The starting design was a 92-residue minibinder that laid its second helix across strands and loops of the target, UPF0311 protein F2808_04255 from an Actinomycetes bacterium.

Target sequence: MAEMPPTPALRYCFTIRAEVDGWMEVGKSGSGTLFFIPITGGQVRGDGFEGTVLHGGGDWATMRSGKDVLEVEARYQIQLNNGVVIDILNTGLTRYAKPGTLEIEYFMTRPHFRVAHPDYDWMTRAVFVGQADSKPDATEIHIFEVVNNA

Starting binder: GRPFTYRELVEAARRGDEDARDILFSMQLMFRAPIYKYLKAKYGDDADAELSRVLLNLTLGEPDAVIDEVMRRYPVEQATGEAFLRLQRRLA

In silico complex, binder last:
């Protein structure tokens, strides 16, 4: 059998603070309850990534029937101070410590970026993970590029 | 107008109504940010402590002026869907 390749490394890129408003319950289905979470603004901070979260996005989140996992699917844009707009589709999972409670034990995501500007094209040619932290009125997401460990 | 009060919802949940219990759980998710924003405007740096008290009251179904004000601003009946409609019909 071939040996497993080295474990990939993570490189920190930037942090998004996505401000949220009250959740809307869309409906209940066999997989759980679908919510919509409006994203109303926020800030981006990082080396070469200073900007804001644009209004108009949201998160189509599904609370599984067991009330122990929230599946997140956020779609929104950020605009950097230099005017560049980056489109984001960020999917992931929040796992609660105890079903039916709101204490989070795990919140990780897989952001996908679309951007036309040549200086940011590298973001469309890499895989990322997000480490998320839920605040009362915002989600903070720390974005890491998955890199080769050579 | 709303078809039932927060108190009626809590009383139904305490009697074991599964739709009422589901609605109360969903309200914790739906109203956390609106409650916090209201509390931040009113109490500033003390908002986190007040949030804990208000969310406890929401979970227990106790009267709370903050819950009433936030629910007035956000359409609970639209946010709770089928469970809301089933409960509304039973309480009518």

Near the middle of the interface, binder Leu29 and Met30 rested against target Trp23 and Phe35. To either side, binder Asp22 and Lys37 formed salt bridges, while Leu51 reached in from the third helix. All structures and binding outcomes here were predictions from scoring modelled interfaces, not measurements. Each design was built on, and compared with, the incumbent, the best design up to that point.

## Design 1

The binder edits were methionine 30 to leucine, arginine 32 to glutamine and alanine 79 to serine. Met30 had shared a backbone hydrogen bond with target Trp23, Arg32 had hydrogen-bonded to target Ser134, and Ala79 had grazed target Glu25.

The design was inferior by the score. Leu30 kept the backbone bond and packed more widely, but Gln32 missed Ser134, a loss that may have outweighed the added packing.

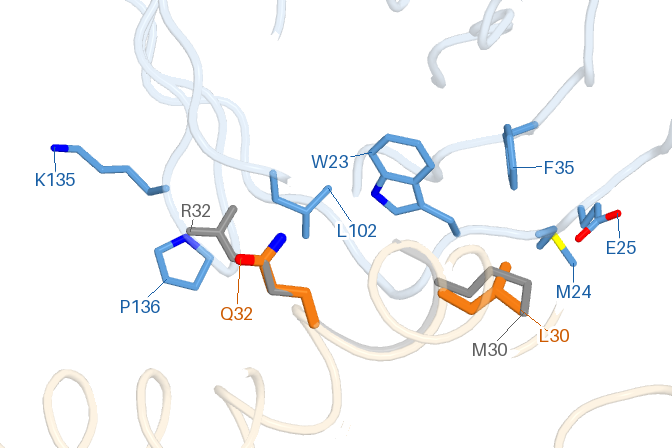
Methionine 30 to leucine and arginine 32 to glutamine near target Trp23, Phe35 and Pro136, with old side chains gray, new ones orange and target residues blue. The close-ups each come from a single predicted structure, whose polar contacts are dashed; the text goes by what most predictions agree on, which may be fewer bonds.

## Design 2

Three edits came together: aspartate 22 to glutamate, leucine 29 to glycine and proline 34 to valine. Asp22 had paired with target Lys28 and Lys67, Leu29 had nestled among target Trp23, Phe35, Met63 and Leu102, and Pro34 had touched target Gly22.

By the score, this was far inferior, and no reliable binding pose emerged. Glycine was a plausible culprit, since it removes a hydrophobic side chain and destabilizes helices, but it was not tested alone.

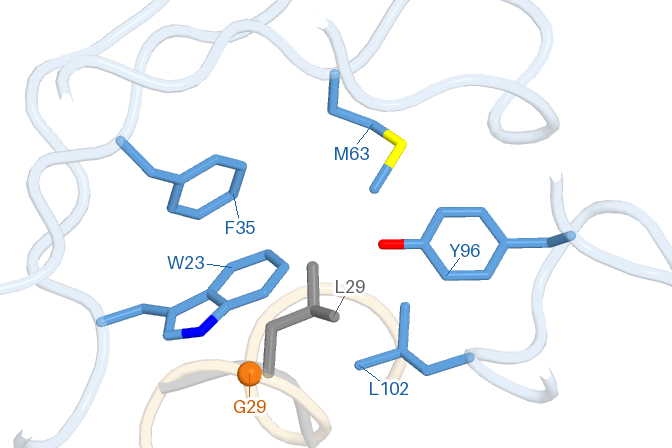
Leucine 29 to glycine beside target Trp23, Phe35, Met63 and Leu102.

## Design 3

Here the binder changed aspartate 22 to glutamine, phenylalanine 25 to histidine and arginine 32 to isoleucine. Between Asp22's salt bridges and Arg32's hydrogen bond, Phe25 had lain against target Met63, Lys67 and Gly100.

The combination proved inferior by the score. His25 kept the same neighbors, but neutral Gln22 formed no salt bridges, and Ile32 offered only packing against target Leu102 and Pro136. Binder Leu29 also slipped off Leu102. The missing polar contacts probably contributed.

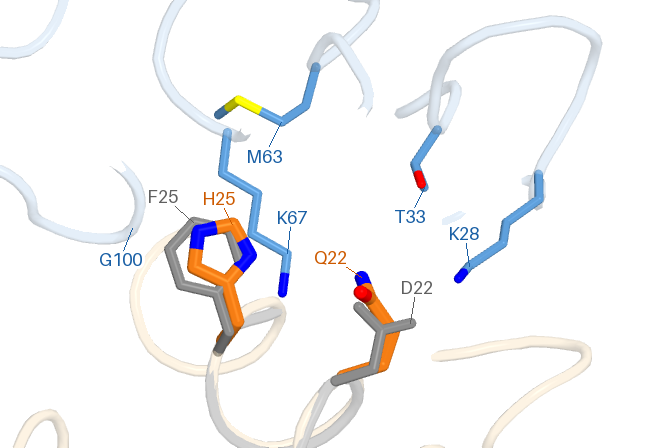
Phenylalanine 25 to histidine and aspartate 22 to glutamine near target Lys28, Met63 and Lys67.

## Design 4

This design combined phenylalanine 25 to leucine, arginine 32 to glutamine and proline 34 to leucine. The old residues had contacted, among others, target Met63, Ser134 and Gly22, respectively.

The score rated it inferior. Leu34 still met Gly22, but Leu25 no longer reached Met63 and Gln32 gave up the Ser134 bond. Binder Ala33 gained a backbone hydrogen bond to target Pro136, while binder Lys37 lost its bond to target Val20. The interface seemed to have lost more than it gained.

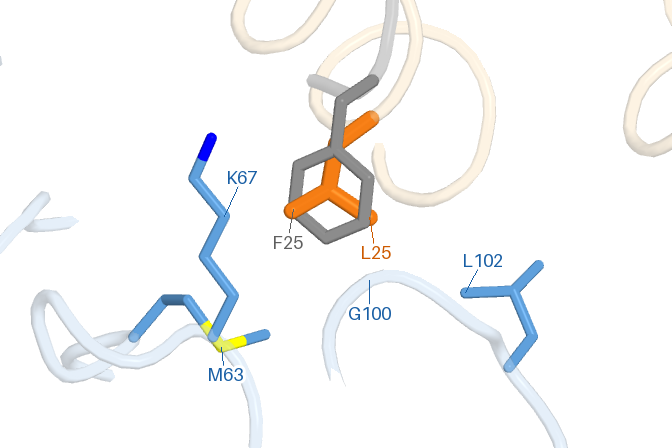
Phenylalanine 25 to leucine near target Met63, Lys67, Gly100 and Leu102.

## Design 5

A single edit, aspartate 22 to arginine, reversed the charge of the binder residue that had paired with target Lys28 and Lys67.

It was inferior to the incumbent by the score. Arg22 found a new partner in target Glu25, but both lysine salt bridges were gone. A positive charge was probably a poor match for a spot beside lysines.

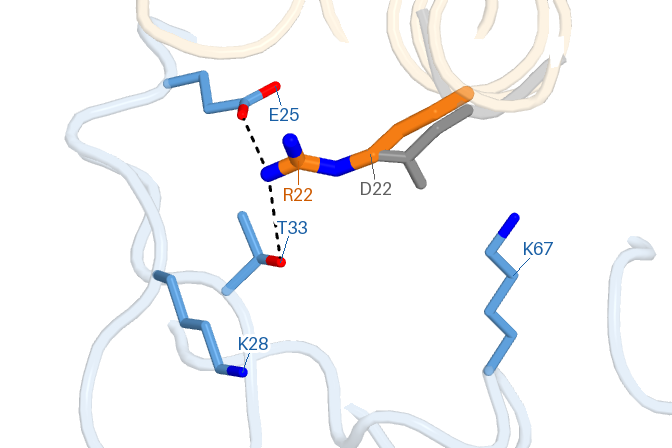
Aspartate 22 to arginine among target Glu25, Lys28, Thr33 and Lys67.

## Design 6

The only edit was serine 26 to lysine. Ser26 had hydrogen-bonded to target Glu25 and touched target Phe35.

This design was superior by the score and became the incumbent. Lys26 lay along Glu25 and formed a salt bridge with it. That pairing apparently outweighed losses nearby, where binder Asp22 parted from target Lys28, Phe25 from target Met63, and Leu29 from target Phe35.

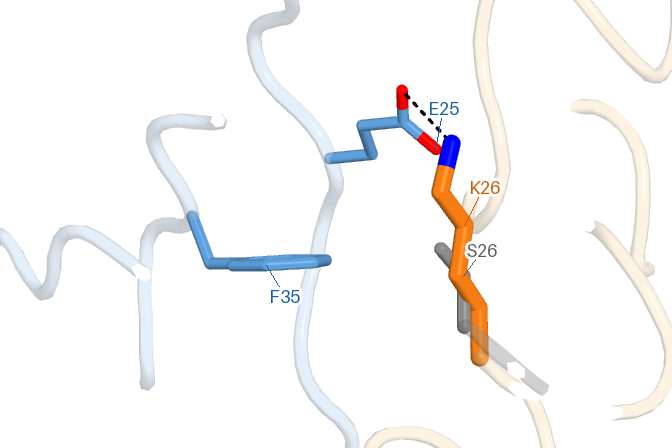
Serine 26 to lysine beside target Glu25 and Phe35.

## Design 7

Next came leucine 29 to tyrosine, leucine 51 to lysine and alanine 79 to isoleucine. Leu29 had packed against target Trp23 and Leu102, and Leu51 against target Pro136, while Ala79 had only brushed the target.

The result was inferior by the score. Tyr29 added contacts with target Met63 and Tyr96 and hydrogen-bonded to the backbone of target Thr101, but neither Lys51 nor Ile79 held a stable contact. Uncovering Pro136 may have hurt, though the tyrosine's own effect remained unknown.

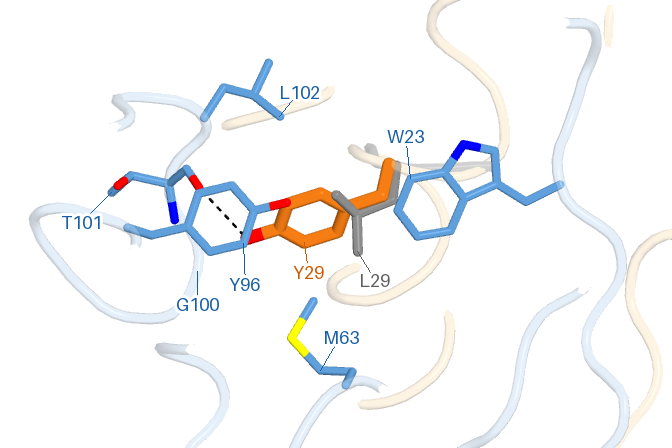
Leucine 29 to tyrosine near target Trp23, Met63, Tyr96, Thr101 and Leu102.

## Design 8

The edits were arginine 32 to threonine, proline 34 to tyrosine and tyrosine 36 to valine. Arg32 had bonded to target Ser134, Pro34 had met target Gly22, and Tyr36 had covered target Pro136 and Asp137.

By the score, the design was inferior. Tyr34 and Val36 kept those partners, and Thr32 bonded to the backbone of Pro136 instead of Ser134. Elsewhere, binder Phe25 and Leu29 regained target Met63, but Lys37 lost its bond to target Val20 and Leu51 left Pro136. These mixed changes pointed to no single cause.

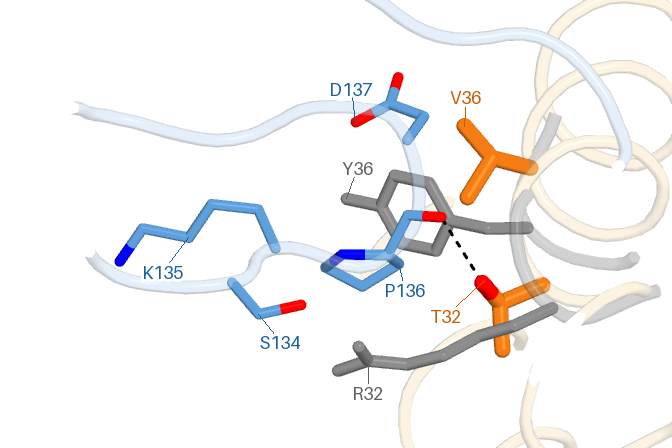
Arginine 32 to threonine and tyrosine 36 to valine along target Ser134, Lys135, Pro136 and Asp137.

## Design 9

One binder position changed, alanine 33 to tyrosine. Its methyl group had sat against target Val20, Asp21 and Asp137.

The score found it far inferior. Tyr33 touched the same residues, but hydrogen bonds vanished around it: binder Met30 to target Trp23, Arg32 to target Ser134, and Lys37 to target Val20. The bulky ring most likely wedged the helix away from the surface.

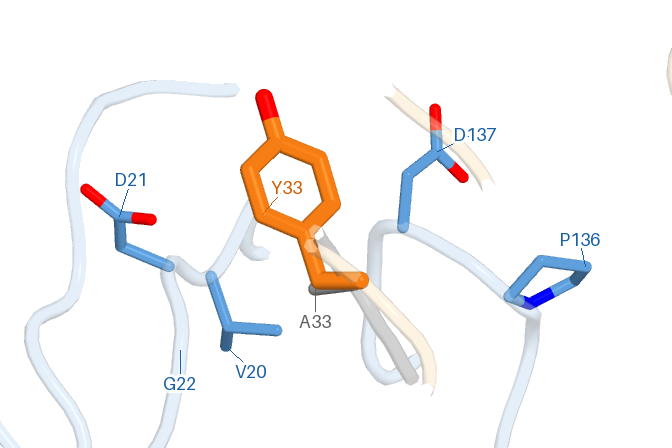
Alanine 33 to tyrosine among target Val20, Asp21 and Asp137.

## Design 10

This design paired arginine 32 to glutamate with lysine 37 to proline. Arg32 had bonded to target Ser134, while Lys37 had bonded to the backbone of target Val20 and formed a salt bridge with target Asp21.

It was far inferior by the score, with no trustworthy pose to inspect. Removing positive charges near an acidic patch could explain this, as could a helix-disrupting proline.

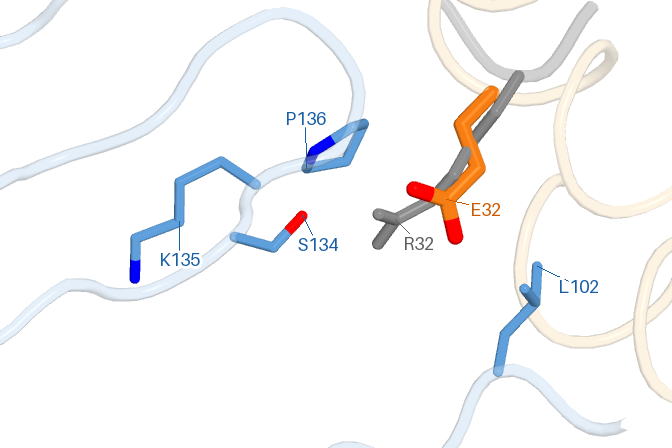
Arginine 32 to glutamate near target Ser134, Lys135 and Pro136.

## Design 11

The two edits were aspartate 22 to glutamate and proline 75 to glycine. In the incumbent, Asp22 only skimmed target Lys67, and Pro75 sat in a binder loop without lasting target contact.

Superior by the score, this became the new incumbent, and both edits were carried forward. Glu22, one carbon longer, restored the salt bridge with Lys67, while Gly75 stayed clear of the target. The added reach was the likelier explanation, although a more flexible loop might also have helped.

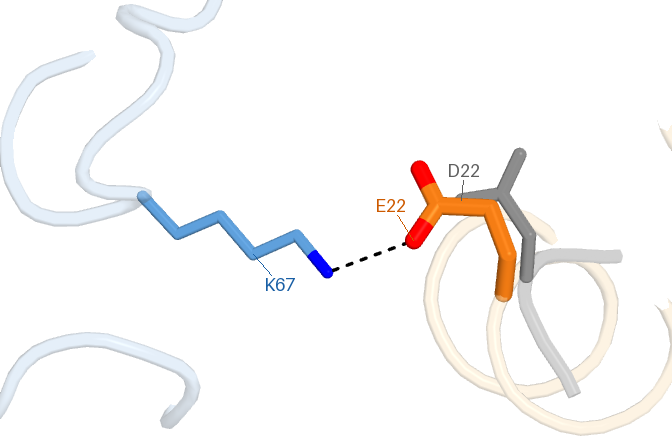
Aspartate 22 to glutamate beside target Lys67.

## Design 12

The binder took on glutamate 22 to tryptophan, leucine 29 to isoleucine and lysine 37 to glutamate. Glu22 and Lys37 had formed salt bridges with target Lys67 and Asp21, respectively, and Leu29 had packed against target Trp23 and Leu102, with a backbone hydrogen bond to Trp23.

This set was far inferior by the score. Trp22 packed broadly, but both salt bridges disappeared, Ile29 lacked the hydrogen bond, and Glu37 sat close to target Asp137. Lost charge pairs and new repulsion probably overwhelmed the extra packing.

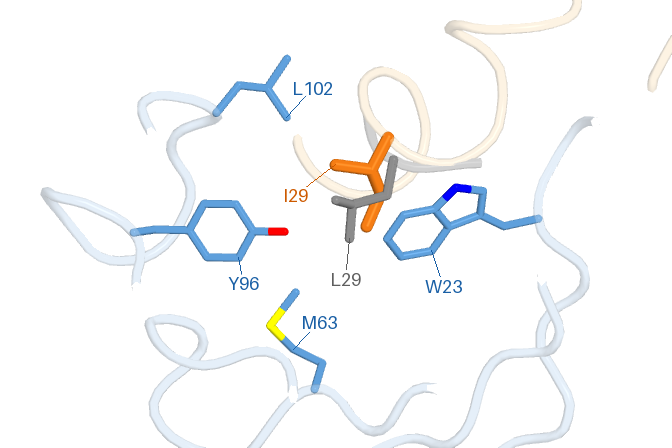
Leucine 29 to isoleucine near target Trp23, Met63, Tyr96 and Leu102.

## Design 13

The edits were methionine 30 to tryptophan, arginine 32 to leucine and glutamine 78 to alanine. Met30 had bonded to the backbone of target Trp23 and packed against it and target Met24, Glu25 and Phe35. Arg32 had bonded to target Ser134, and Gln78 had made only glancing contacts.

The design came out far inferior by the score. Trp30 retained only Phe35, Leu32 lost the Ser134 bond, and binder Glu22 let go of target Lys67. A new salt bridge from binder Lys40 to target Asp137 did not compensate. Tryptophan may have been too large for this site.

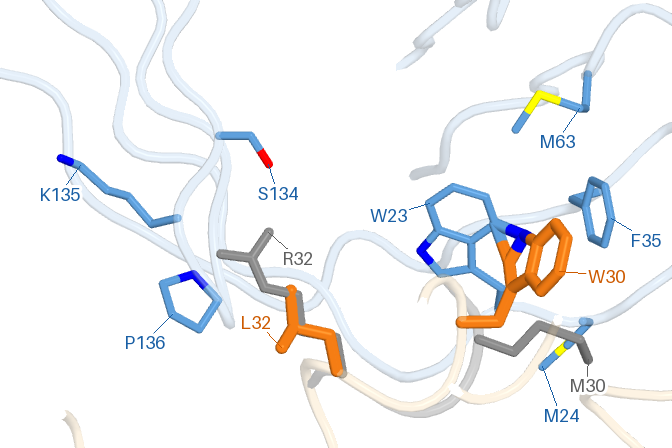
Methionine 30 to tryptophan and arginine 32 to leucine near target Trp23, Phe35, Ser134 and Pro136.

## Design 14

This design joined leucine 29 to phenylalanine with leucine 58 to isoleucine and threonine 59 to arginine. Leu29 had contacted target Trp23 and Leu102, whereas the other two, on the binder's third helix, had no persistent target contact.

By the score it was superior, and all three edits passed into the incumbent. Phe29 kept the backbone hydrogen bond to Trp23 and extended the packing to target Phe35 and Met63. Ile58 remained off the target, and Arg59 just grazed target Thr101. Fuller coverage of the hydrophobic patch was the likeliest reason, though the phenylalanine was not tested alone.

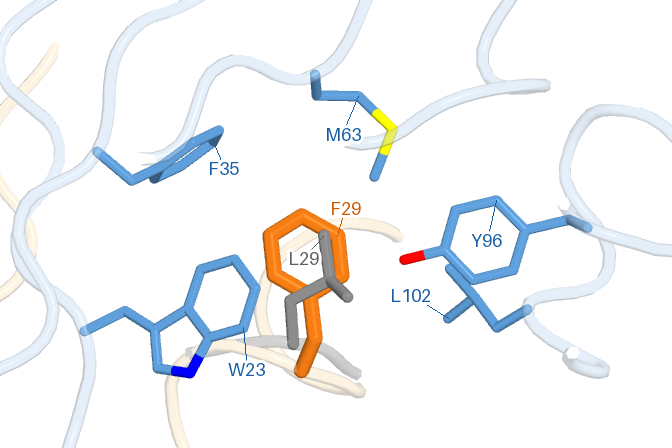
Leucine 29 to phenylalanine among target Trp23, Phe35, Met63 and Leu102.

## Design 15

The edits were isoleucine 23 to valine and glutamate 82 to aspartate. Binder Ile23 had made no consistent target contact, and Glu82 had lightly touched target Glu25.

The design was comparable by the score, so the incumbent stayed. The shorter residues behaved much like the old ones, as might be expected of conservative edits outside the main interface.

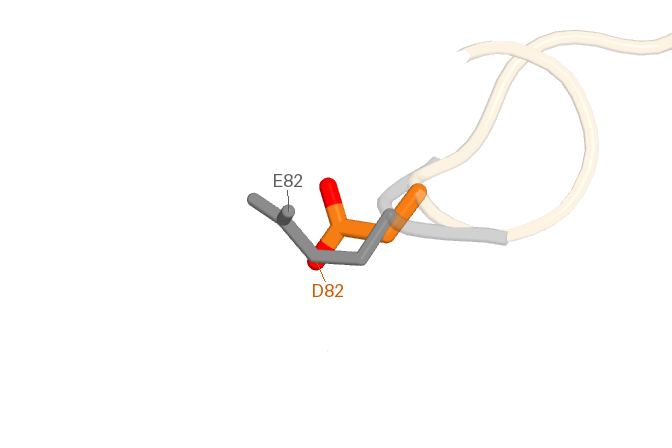
Glutamate 82 to aspartate, with no target residue close enough to be drawn.

## What the predictions favored

Design 14 was the overall best, far superior to the start by the score and with a confidently predicted interface. It carried the new residues Glu22, Lys26, Phe29, Ile58, Arg59 and Gly75.

Final binder: GRPFTYRELVEAARRGDEDAREILFKMQFMFRAPIYKYLKAKYGDDADAELSRVLLNIRLGEPDAVIDEVMRRYGVEQATGEAFLRLQRRLA

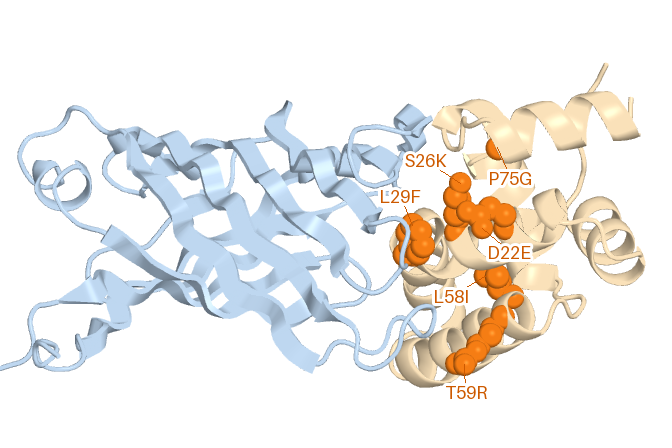
The final complex, with the target pale blue, the binder pale orange and side chains that differ from the start shown as orange spheres.

The predictions favored a helix with a hydrophobic center. Binder Phe29 and Met30 covered the patch around target Trp23 and Phe35, and both used their backbones to hydrogen-bond with Trp23. Binder Phe25 and Gln28 extended the packing to target Leu102, while Tyr36 and Leu51 covered target Pro136.

Around that center, they favored matched charges with enough reach: binder Glu22 for target Lys67, Lys26 for target Glu25, and Lys37 for target Asp21. Binder Arg32, bonded to target Ser134, also seemed worth keeping, since every design that replaced it was inferior, though always alongside other edits.

Single edits gave the clearest warnings, against a positive charge at binder position 22 and a bulky ring in place of Ala33. Combined edits also argued, less directly, against glycine at 29, tryptophan at 30, and proline or a negative charge at 37.